Scientist: The target is a KTSC domain-containing protein from Bacillaceae: METVELNHGKLSYIEYDETNRHLHVHFKNGEYVIYYEVYKLDYVGFLSTKNYTEFFEERIEPRYPSRTIS

The starting antibody Fv is: VH: EVQLVQSGAEVKKPGASVKVSCKASGYGFTKRYFHWVRQAPGQGLEWIGGINLRLDTTKYRQKFQGRVTMTADTSTSTVYMELSSLRSEDTAVYYCAREVKYERNGFTVNLIAVWGQGTLVTVSS VL: DVQVTQSPSSLSASVGDRVTITCRSSQSVPPRDRRNKLSWYLHKPGKAPQLLIYEISNRLSGVPDRFSGSGSGTDFTLTISSLQPEDFATYYCMQSYYRIATFGQGTKVEIK

Predicted starting complex, target first:
Amino acid sequence: METVELNHGKLSYIEYDETNRHLHVHFKNGEYVIYYEVYKLDYVGFLSTKNYTEFFEERIEPRYPSRTIS
Amino acid sequence: EVQLVQSGAEVKKPGASVKVSCKASGYGFTKRYFHWVRQAPGQGLEWIGGINLRLDTTKYRQKFQGRVTMTADTSTSTVYMELSSLRSEDTAVYYCAREVKYERNGFTVNLIAVWGQGTLVTVSS
Amino acid sequence: DVQVTQSPSSLSASVGDRVTITCRSSQSVPPRDRRNKLSWYLHKPGKAPQLLIYEISNRLSGVPDRFSGSGSGTDFTLTISSLQPEDFATYYCMQSYYRIATFGQGTKVEIK
Repeated sequence: METVELNHGKLSYIEYDETNRHLHVHFKNGEYVIYYEVYKLDYVGFLSTKNYTEFFEERIEPRYPSRTIS
Repeated sequence: EVQLVQSGAEVKKPGASVKVSCKASGYGFTKRYFHWVRQAPGQGLEWIGGINLRLDTTKYRQKFQGRVTMTADTSTSTVYMELSSLRSEDTAVYYCAREVKYERNGFTVNLIAVWGQGTLVTVSS
Repeated sequence: DVQVTQSPSSLSASVGDRVTITCRSSQSVPPRDRRNKLSWYLHKPGKAPQLLIYEISNRLSGVPDRFSGSGSGTDFTLTISSLQPEDFATYYCMQSYYRIATFGQGTKVEIK
């Protein structure tokens, strides 16, 4: 599971579990949310975007089921 | 139980601005997504925009872009919608609404399910 | 912009009748989006809108069994199997796409 630093807006870093298709999202305020069933293509798109906050808000947050861990 | 309580009715002249408040009760205000929807007399529901408090971002329907501003005050658990350059066609009941996380078969979904009581804004000469 | 059209715009019905309302969207719901984002709302004058059906066919907790939703692609249906006195209201379908909500123009269900 690879850790990718974003440091953009409210987003701190992410980790993608490809085997289970879980996207771990860590926010700068310490909030931690897991998004389930995330397609690898969306993860790759996320890494490639010019605006992490915009991509997350438009493509990840509204599409995938999630659980707030902390 | 989450409740949304909106500010009272407003009467405005064309060209003025109005700021409607929506006070949220309950836990987790700073993690929430709020929507604003209006209904003009004899018309259907119309989405105006939303504010994502988790991300500190806003999204507005194109026809309102440039006239609407959505903000929040975390100390009072209140969201606001300000609409400027008012016209007679802006006469409507304005609703705030909040997304609720609903659990189904082990998954969460976000639903626009909790609504304020509405605020009548009348724009007349 | 997504456009959502309902049919009919209004209808008259009696208690006990079966009522069917259709909703057509200009934007198909993608087959690979596991969260279908089409919902149905009920709205009575002087009250806030009330969510009935989410993700096409799922009733919200507390919504009576007489309400059902169906459809796919661009075409969706709300059915009330046996209309009750409290069901006279305006019904809206709504498509949410990247948190942009688009309501249909509404269907007013009136007492005959």

Colleague: All structures and binding outcomes here are predictions, with no measurements behind them.

Scientist: Numbering each chain sequentially, heavy-chain Leu55 rests against target Phe56 and Glu57. Does changing leucine 55 to asparagine strengthen binding?

Colleague: No, predicted binding gets much weaker. The variant cannot be placed reliably on the target, so its contacts are unknown. A polar amide probably substitutes poorly for leucine against an aromatic ring.

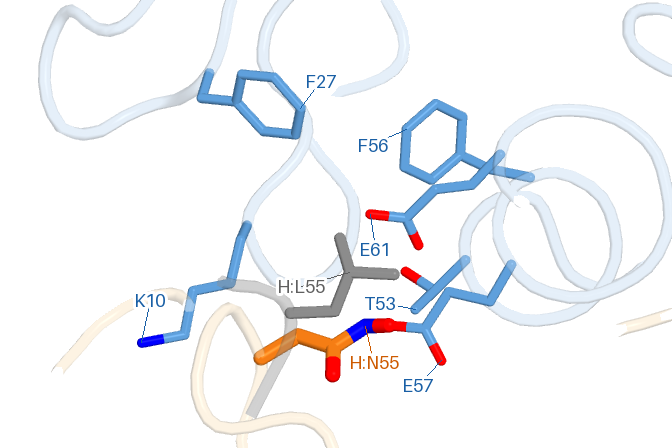
Heavy-chain leucine 55 (gray) to asparagine (orange), with target Lys10, Phe27, Phe56 and Glu57 among the residues in blue. Here and below, any dashes link polar atoms that lie close in one sampled model; the text counts only contacts that most of the models share.

Scientist: Light-chain Tyr98 lies against target Glu58. Give me a call on tyrosine 98 to glycine: keep, cut or indifferent?

Colleague: Keep; predicted binding improves, making this the baseline. Glycine only grazes Glu58, but heavy-chain Arg54 gains a hydrogen bond to target Tyr35, and light-chain Asp33 a salt bridge to target Arg63. The benefit may be indirect.

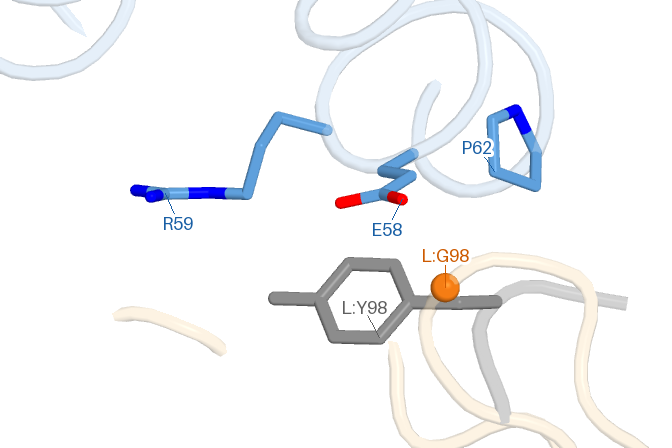
Light-chain tyrosine 98 to glycine, with target Glu58, Arg59 and Pro62.

Scientist: Heavy-chain Thr108 hydrogen-bonds to the backbone of target Ser66 through both its backbone and side chain. Does threonine 108 to aspartate make a better or worse binder?

Colleague: A better one, by prediction, and it joins the baseline. Aspartate keeps the backbone pairing, hydrogen-bonds to the side chains of target Ser66 and Thr68 and the backbone of Thr68, and nestles against Ser66 and Arg67. A carboxylate likely suits these hydrogen-bond donors and the nearby positive charge.

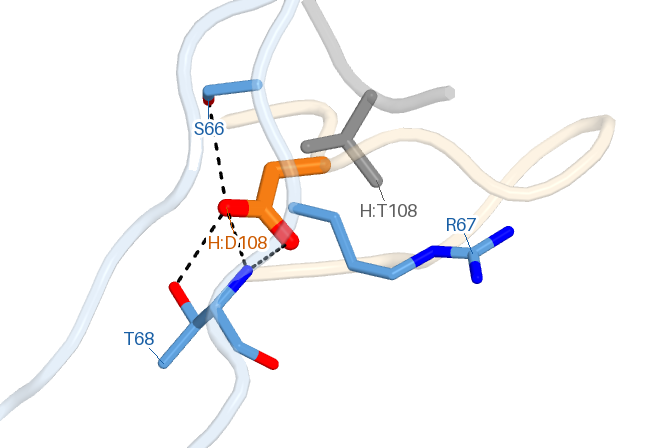
Heavy-chain threonine 108 to aspartate, with target Ser66, Arg67 and Thr68.

Scientist: Heavy-chain Tyr33 has no lasting target contact. With tyrosine 33 to tryptophan, is binding increased, decreased or unchanged?

Colleague: Decreased, as modelled. Tryptophan merely brushes target Glu57, while light-chain Arg32 comes near target Arg59. The larger ring may shift the fit, bringing like charges together.

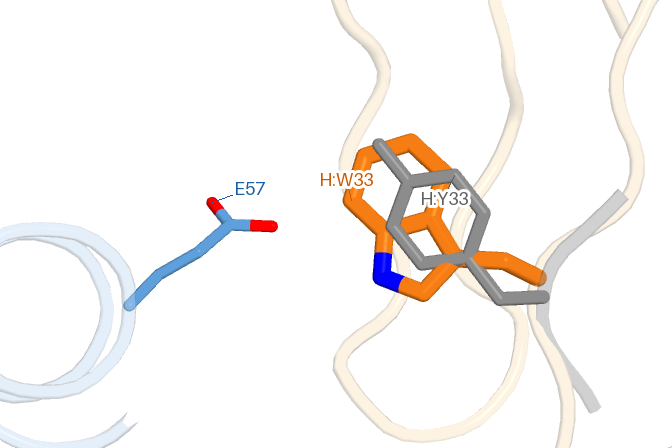
Heavy-chain tyrosine 33 to tryptophan, with target Glu57.

Scientist: Heavy-chain Asp108 engages the target strand from Ser66 to Thr68. Can a variant changing aspartate 108 to lysine out-bind the baseline?

Colleague: No, it is predicted to fall far short. At this position only the backbone pairing with Ser66 survives. Lysine cannot accept aspartate's hydrogen bonds, and target Arg67 probably repels it.

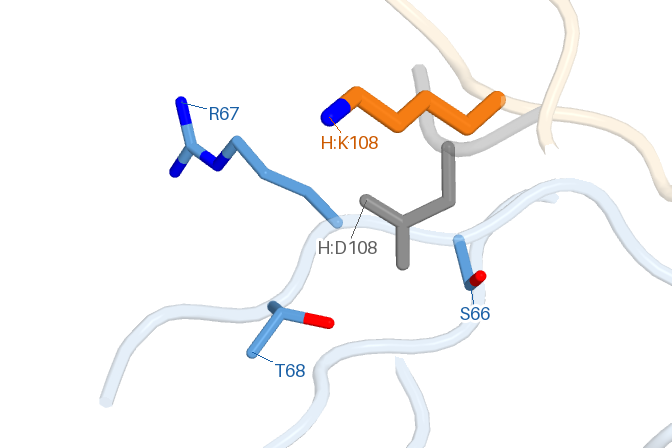
Heavy-chain aspartate 108 to lysine, with target Ser66, Arg67 and Thr68.

Scientist: Heavy-chain Lys31 skims target Asn29 and Glu31, and heavy-chain Lys101 hydrogen-bonds to target Thr68. Do lysine 31 to arginine and lysine 101 to arginine together strengthen the hold?

Colleague: Yes, computed binding strengthens, and both enter the baseline. Arg31 settles against Glu31, and Arg101 trades the hydrogen bond for packing against Thr68. The broader guanidinium groups may offer more contact surface, but this step cannot apportion the credit.

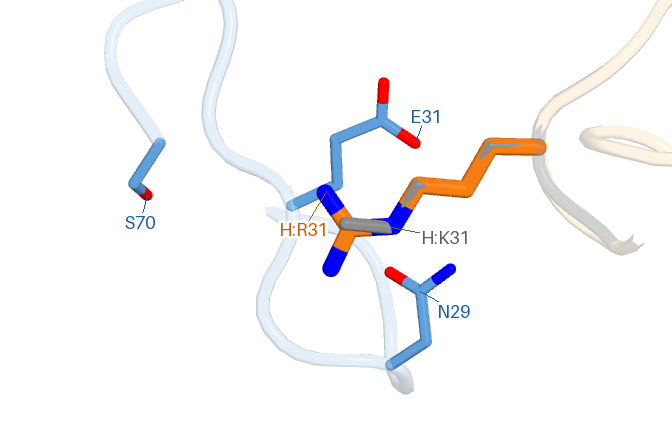
Heavy-chain lysine 31 to arginine, with target Asn29, Glu31 and Ser70.

Scientist: Heavy-chain Arg54 meets target Phe27 and forms salt bridges with Glu31 and Glu61, while light-chain Arg35 hydrogen-bonds to Glu61's backbone. What is your call on arginine 54 to tyrosine with arginine 35 to phenylalanine?

Colleague: Cut; predicted binding worsens sharply. Tyr54 touches target Phe27 and Glu31, and Phe35 lies along target Arg63, Tyr64 and Pro65. Losing Arg54's salt bridges is a plausible cause, though either change could contribute.

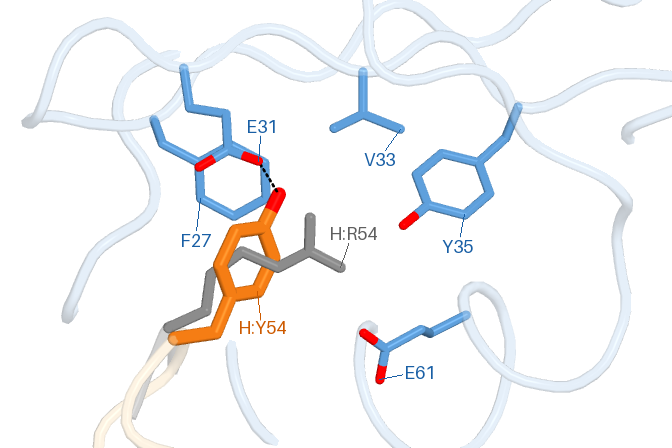
Heavy-chain arginine 54 to tyrosine, with target Phe27, Glu31 and Glu61.

Scientist: Heavy-chain Asp56 sits against target Lys10. Is the binder better or worse with aspartate 56 to proline?

Colleague: Much worse, in the prediction. Proline still meets Lys10, and heavy-chain Leu53 and Leu55 gain backbone hydrogen bonds to that residue, so the contacts don't explain it. Proline's rigid backbone may strain the loop.

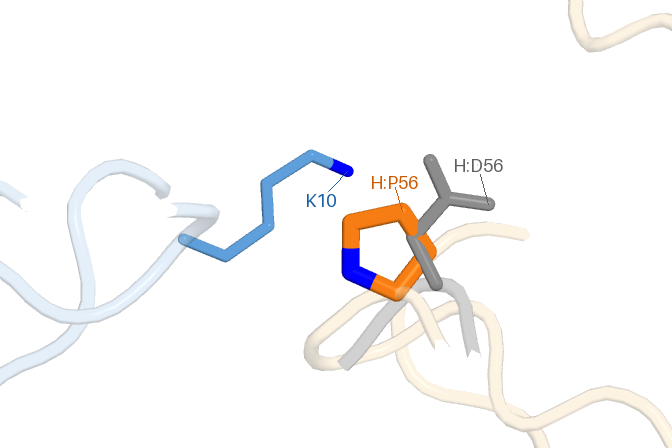
Heavy-chain aspartate 56 to proline, with target Lys10.

Scientist: Heavy-chain Asp108 hydrogen-bonds to target Ser66 and Thr68, and light-chain Arg35 to target Glu61's backbone. How would you classify aspartate 108 to asparagine plus arginine 35 to asparagine?

Colleague: Predicted binding is decreased. Asn35 bonds to the backbones of target Glu61 and Pro62. Asn108 keeps most contacts, but loses the packing against Thr68 and the bond to its backbone. I suspect the missing negative charge, although the two changes are not separated.

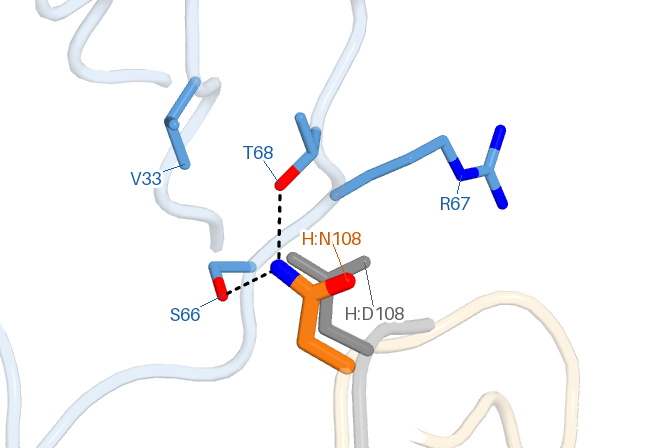
Heavy-chain aspartate 108 to asparagine, with target Ser66, Arg67 and Thr68.

Scientist: Light-chain Gly98 just reaches target Pro62. Can glycine 98 to phenylalanine beat the baseline?

Colleague: No, they tie in the prediction, so glycine stays. The ring rests on Pro62 without evident benefit. Bulk alone therefore seems not to explain tyrosine's poorer showing here.

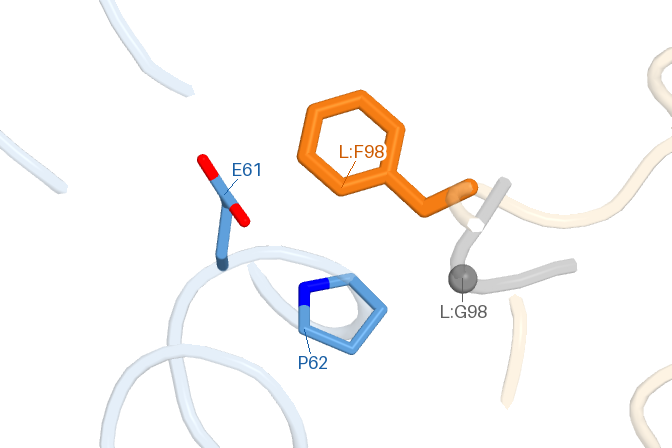
Light-chain glycine 98 to phenylalanine, with target Glu61 and Pro62.

Scientist: Heavy-chain Arg31 leans on target Glu31. Does arginine 31 to glycine tighten binding?

Colleague: No, predicted binding stays roughly where it was. Glycine makes no stable contact, so that packing looks dispensable. This hints that heavy-chain Arg101 matters more in the earlier pair, without proving it.

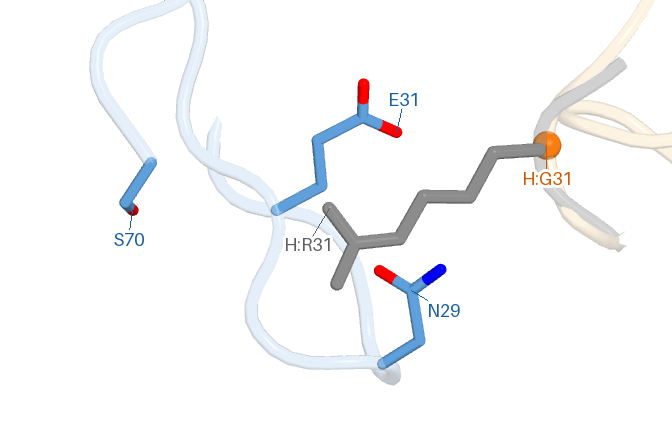
Heavy-chain arginine 31 to glycine, with target Asn29, Glu31 and Ser70.

Scientist: Back to heavy-chain Asp56, against target Lys10. Aspartate 56 to glycine: keep, cut or indifferent?

Colleague: Indifferent; modelled binding is flat. Glycine hardly reaches Lys10, suggesting that the acid is unnecessary and that proline's penalty comes from backbone geometry.

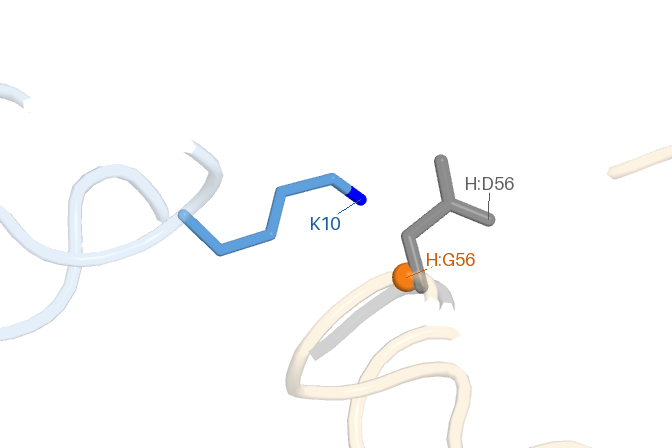
Heavy-chain aspartate 56 to glycine, with target Lys10.

Scientist: Light-chain Arg35 bonds to target Glu61's backbone. Could you assess whether arginine 35 to proline gives a better or worse binder?

Colleague: Neither; it is expected to stay comparable. Proline has no persistent target contact, while light-chain Arg34 picks up target Arg63. The lost bond seems minor or compensated.

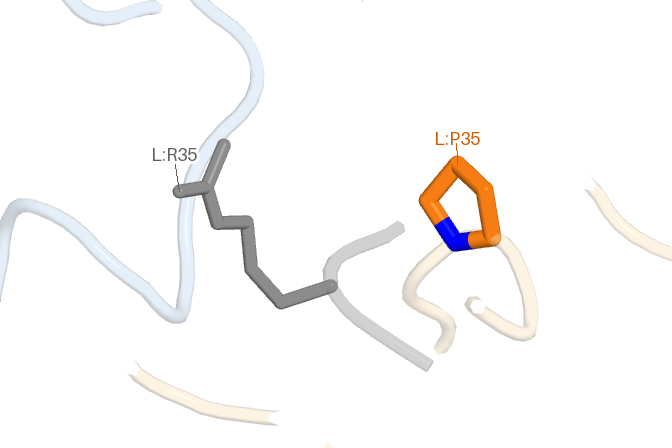
Light-chain arginine 35 to proline, with the old binder overlaid on the new pose and no target residue near enough to draw.

Scientist: Heavy-chain Asp108 contacts target Ser66, Arg67 and Thr68. Does aspartate 108 to glutamate leave binding increased, decreased or unchanged?

Colleague: Essentially unchanged, as computed. Glutamate lacks the bond to Ser66's side chain but keeps the backbone pairing, the packing and the bonds to Thr68. The carboxylate apparently matters more than its exact reach.

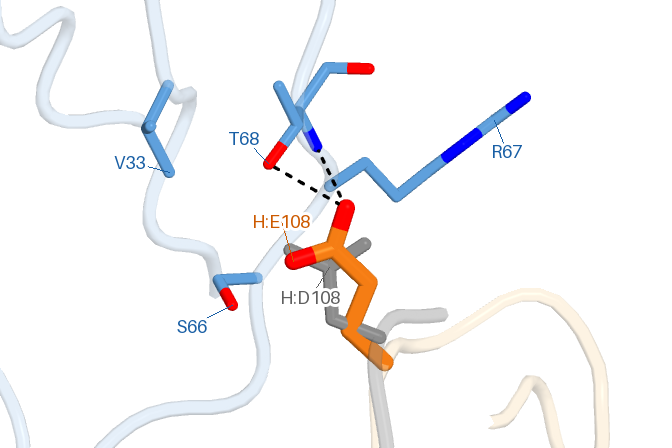
Heavy-chain aspartate 108 to glutamate, with target Ser66, Arg67 and Thr68.

Scientist: Light-chain Arg34 forms a salt bridge with target Glu37 and touches target Pro65. Can arginine 34 to methionine outdo the baseline?

Colleague: No, the prediction is a tie. Methionine holds neither contact, so both are probably peripheral.

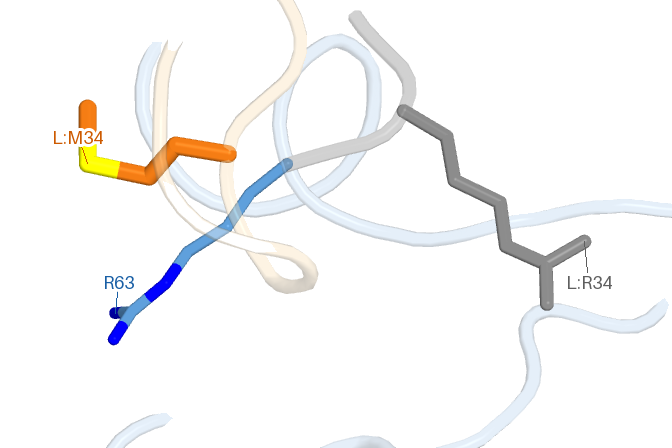
Light-chain arginine 34 to methionine, with target Arg63 and the old binder overlaid on the new pose.

Scientist: Heavy-chain Asn52 hydrogen-bonds to target Glu57, and light-chain Arg35 to target Glu61's backbone. Does asparagine 52 to lysine with arginine 35 to isoleucine strengthen the hold?

Colleague: No, predicted binding stays about level. Lys52 forms salt bridges with Glu57 and Glu61, but Ile35 loses touch with the target, and heavy-chain Asp108 loses its bond to target Ser66's side chain. Gains and losses may cancel.

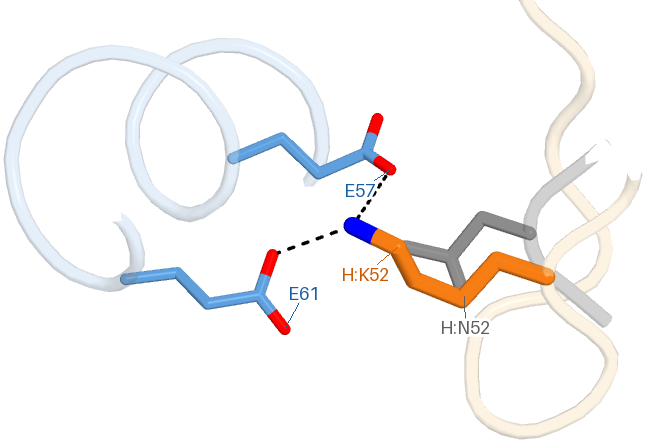
Heavy-chain asparagine 52 to lysine, with target Glu57 and Glu61.

Scientist: Heavy-chain Asp108 bonds to target Ser66 and Thr68 and lies against Arg67. Your call on aspartate 108 to histidine?

Colleague: Cut; computed binding worsens greatly. Like lysine, histidine retains only the backbone pairing with Ser66. Its bulky, mostly neutral ring probably cannot reproduce the carboxylate's hydrogen bonds.

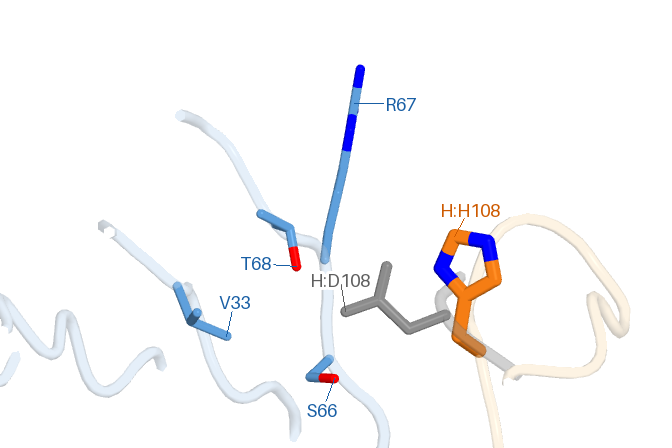
Heavy-chain aspartate 108 to histidine, with target Ser66, Arg67 and Thr68.

Scientist: Which design ranks best overall?

Colleague: The baseline carrying light-chain tyrosine 98 to glycine, plus heavy-chain threonine 108 to aspartate, lysine 31 to arginine and lysine 101 to arginine. None of the tied variants is carried forward. It is predicted to bind far better than the start, with a confidently modelled interface.

Its sequence is: VH: EVQLVQSGAEVKKPGASVKVSCKASGYGFTRRYFHWVRQAPGQGLEWIGGINLRLDTTKYRQKFQGRVTMTADTSTSTVYMELSSLRSEDTAVYYCAREVRYERNGFDVNLIAVWGQGTLVTVSS VL: DVQVTQSPSSLSASVGDRVTITCRSSQSVPPRDRRNKLSWYLHKPGKAPQLLIYEISNRLSGVPDRFSGSGSGTDFTLTISSLQPEDFATYYCMQSYGRIATFGQGTKVEIK

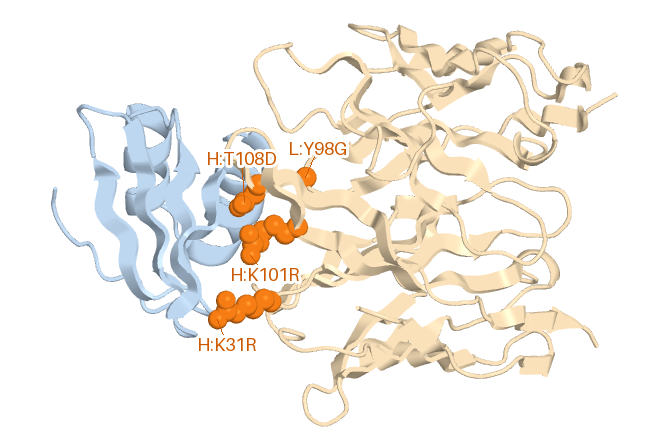
The whole final complex, with the target pale blue, the binder pale orange and side chains that differ from the start as orange spheres.

Scientist: So what does this target want from a binder?

Colleague: The predictions most clearly favor aspartate or glutamate at heavy-chain 108, facing the target strand from Ser66 to Thr68. They also favor hydrophobic leucine at heavy-chain 55, against the target's helical Phe56 and Glu57. Paired changes give less certain support to heavy-chain Arg54, bridging target Glu31 and Glu61, and heavy-chain Arg101, beside target Thr68. At light-chain 98, glycine or phenylalanine is preferred to tyrosine.

Heavy-chain 31 and 56 tolerate glycine, and light-chain 34 and 35 can each give up arginine. On the heavy chain, the predictions argue against lysine or histidine at 108, asparagine at 55, proline at 56 and, less strongly, tryptophan at 33.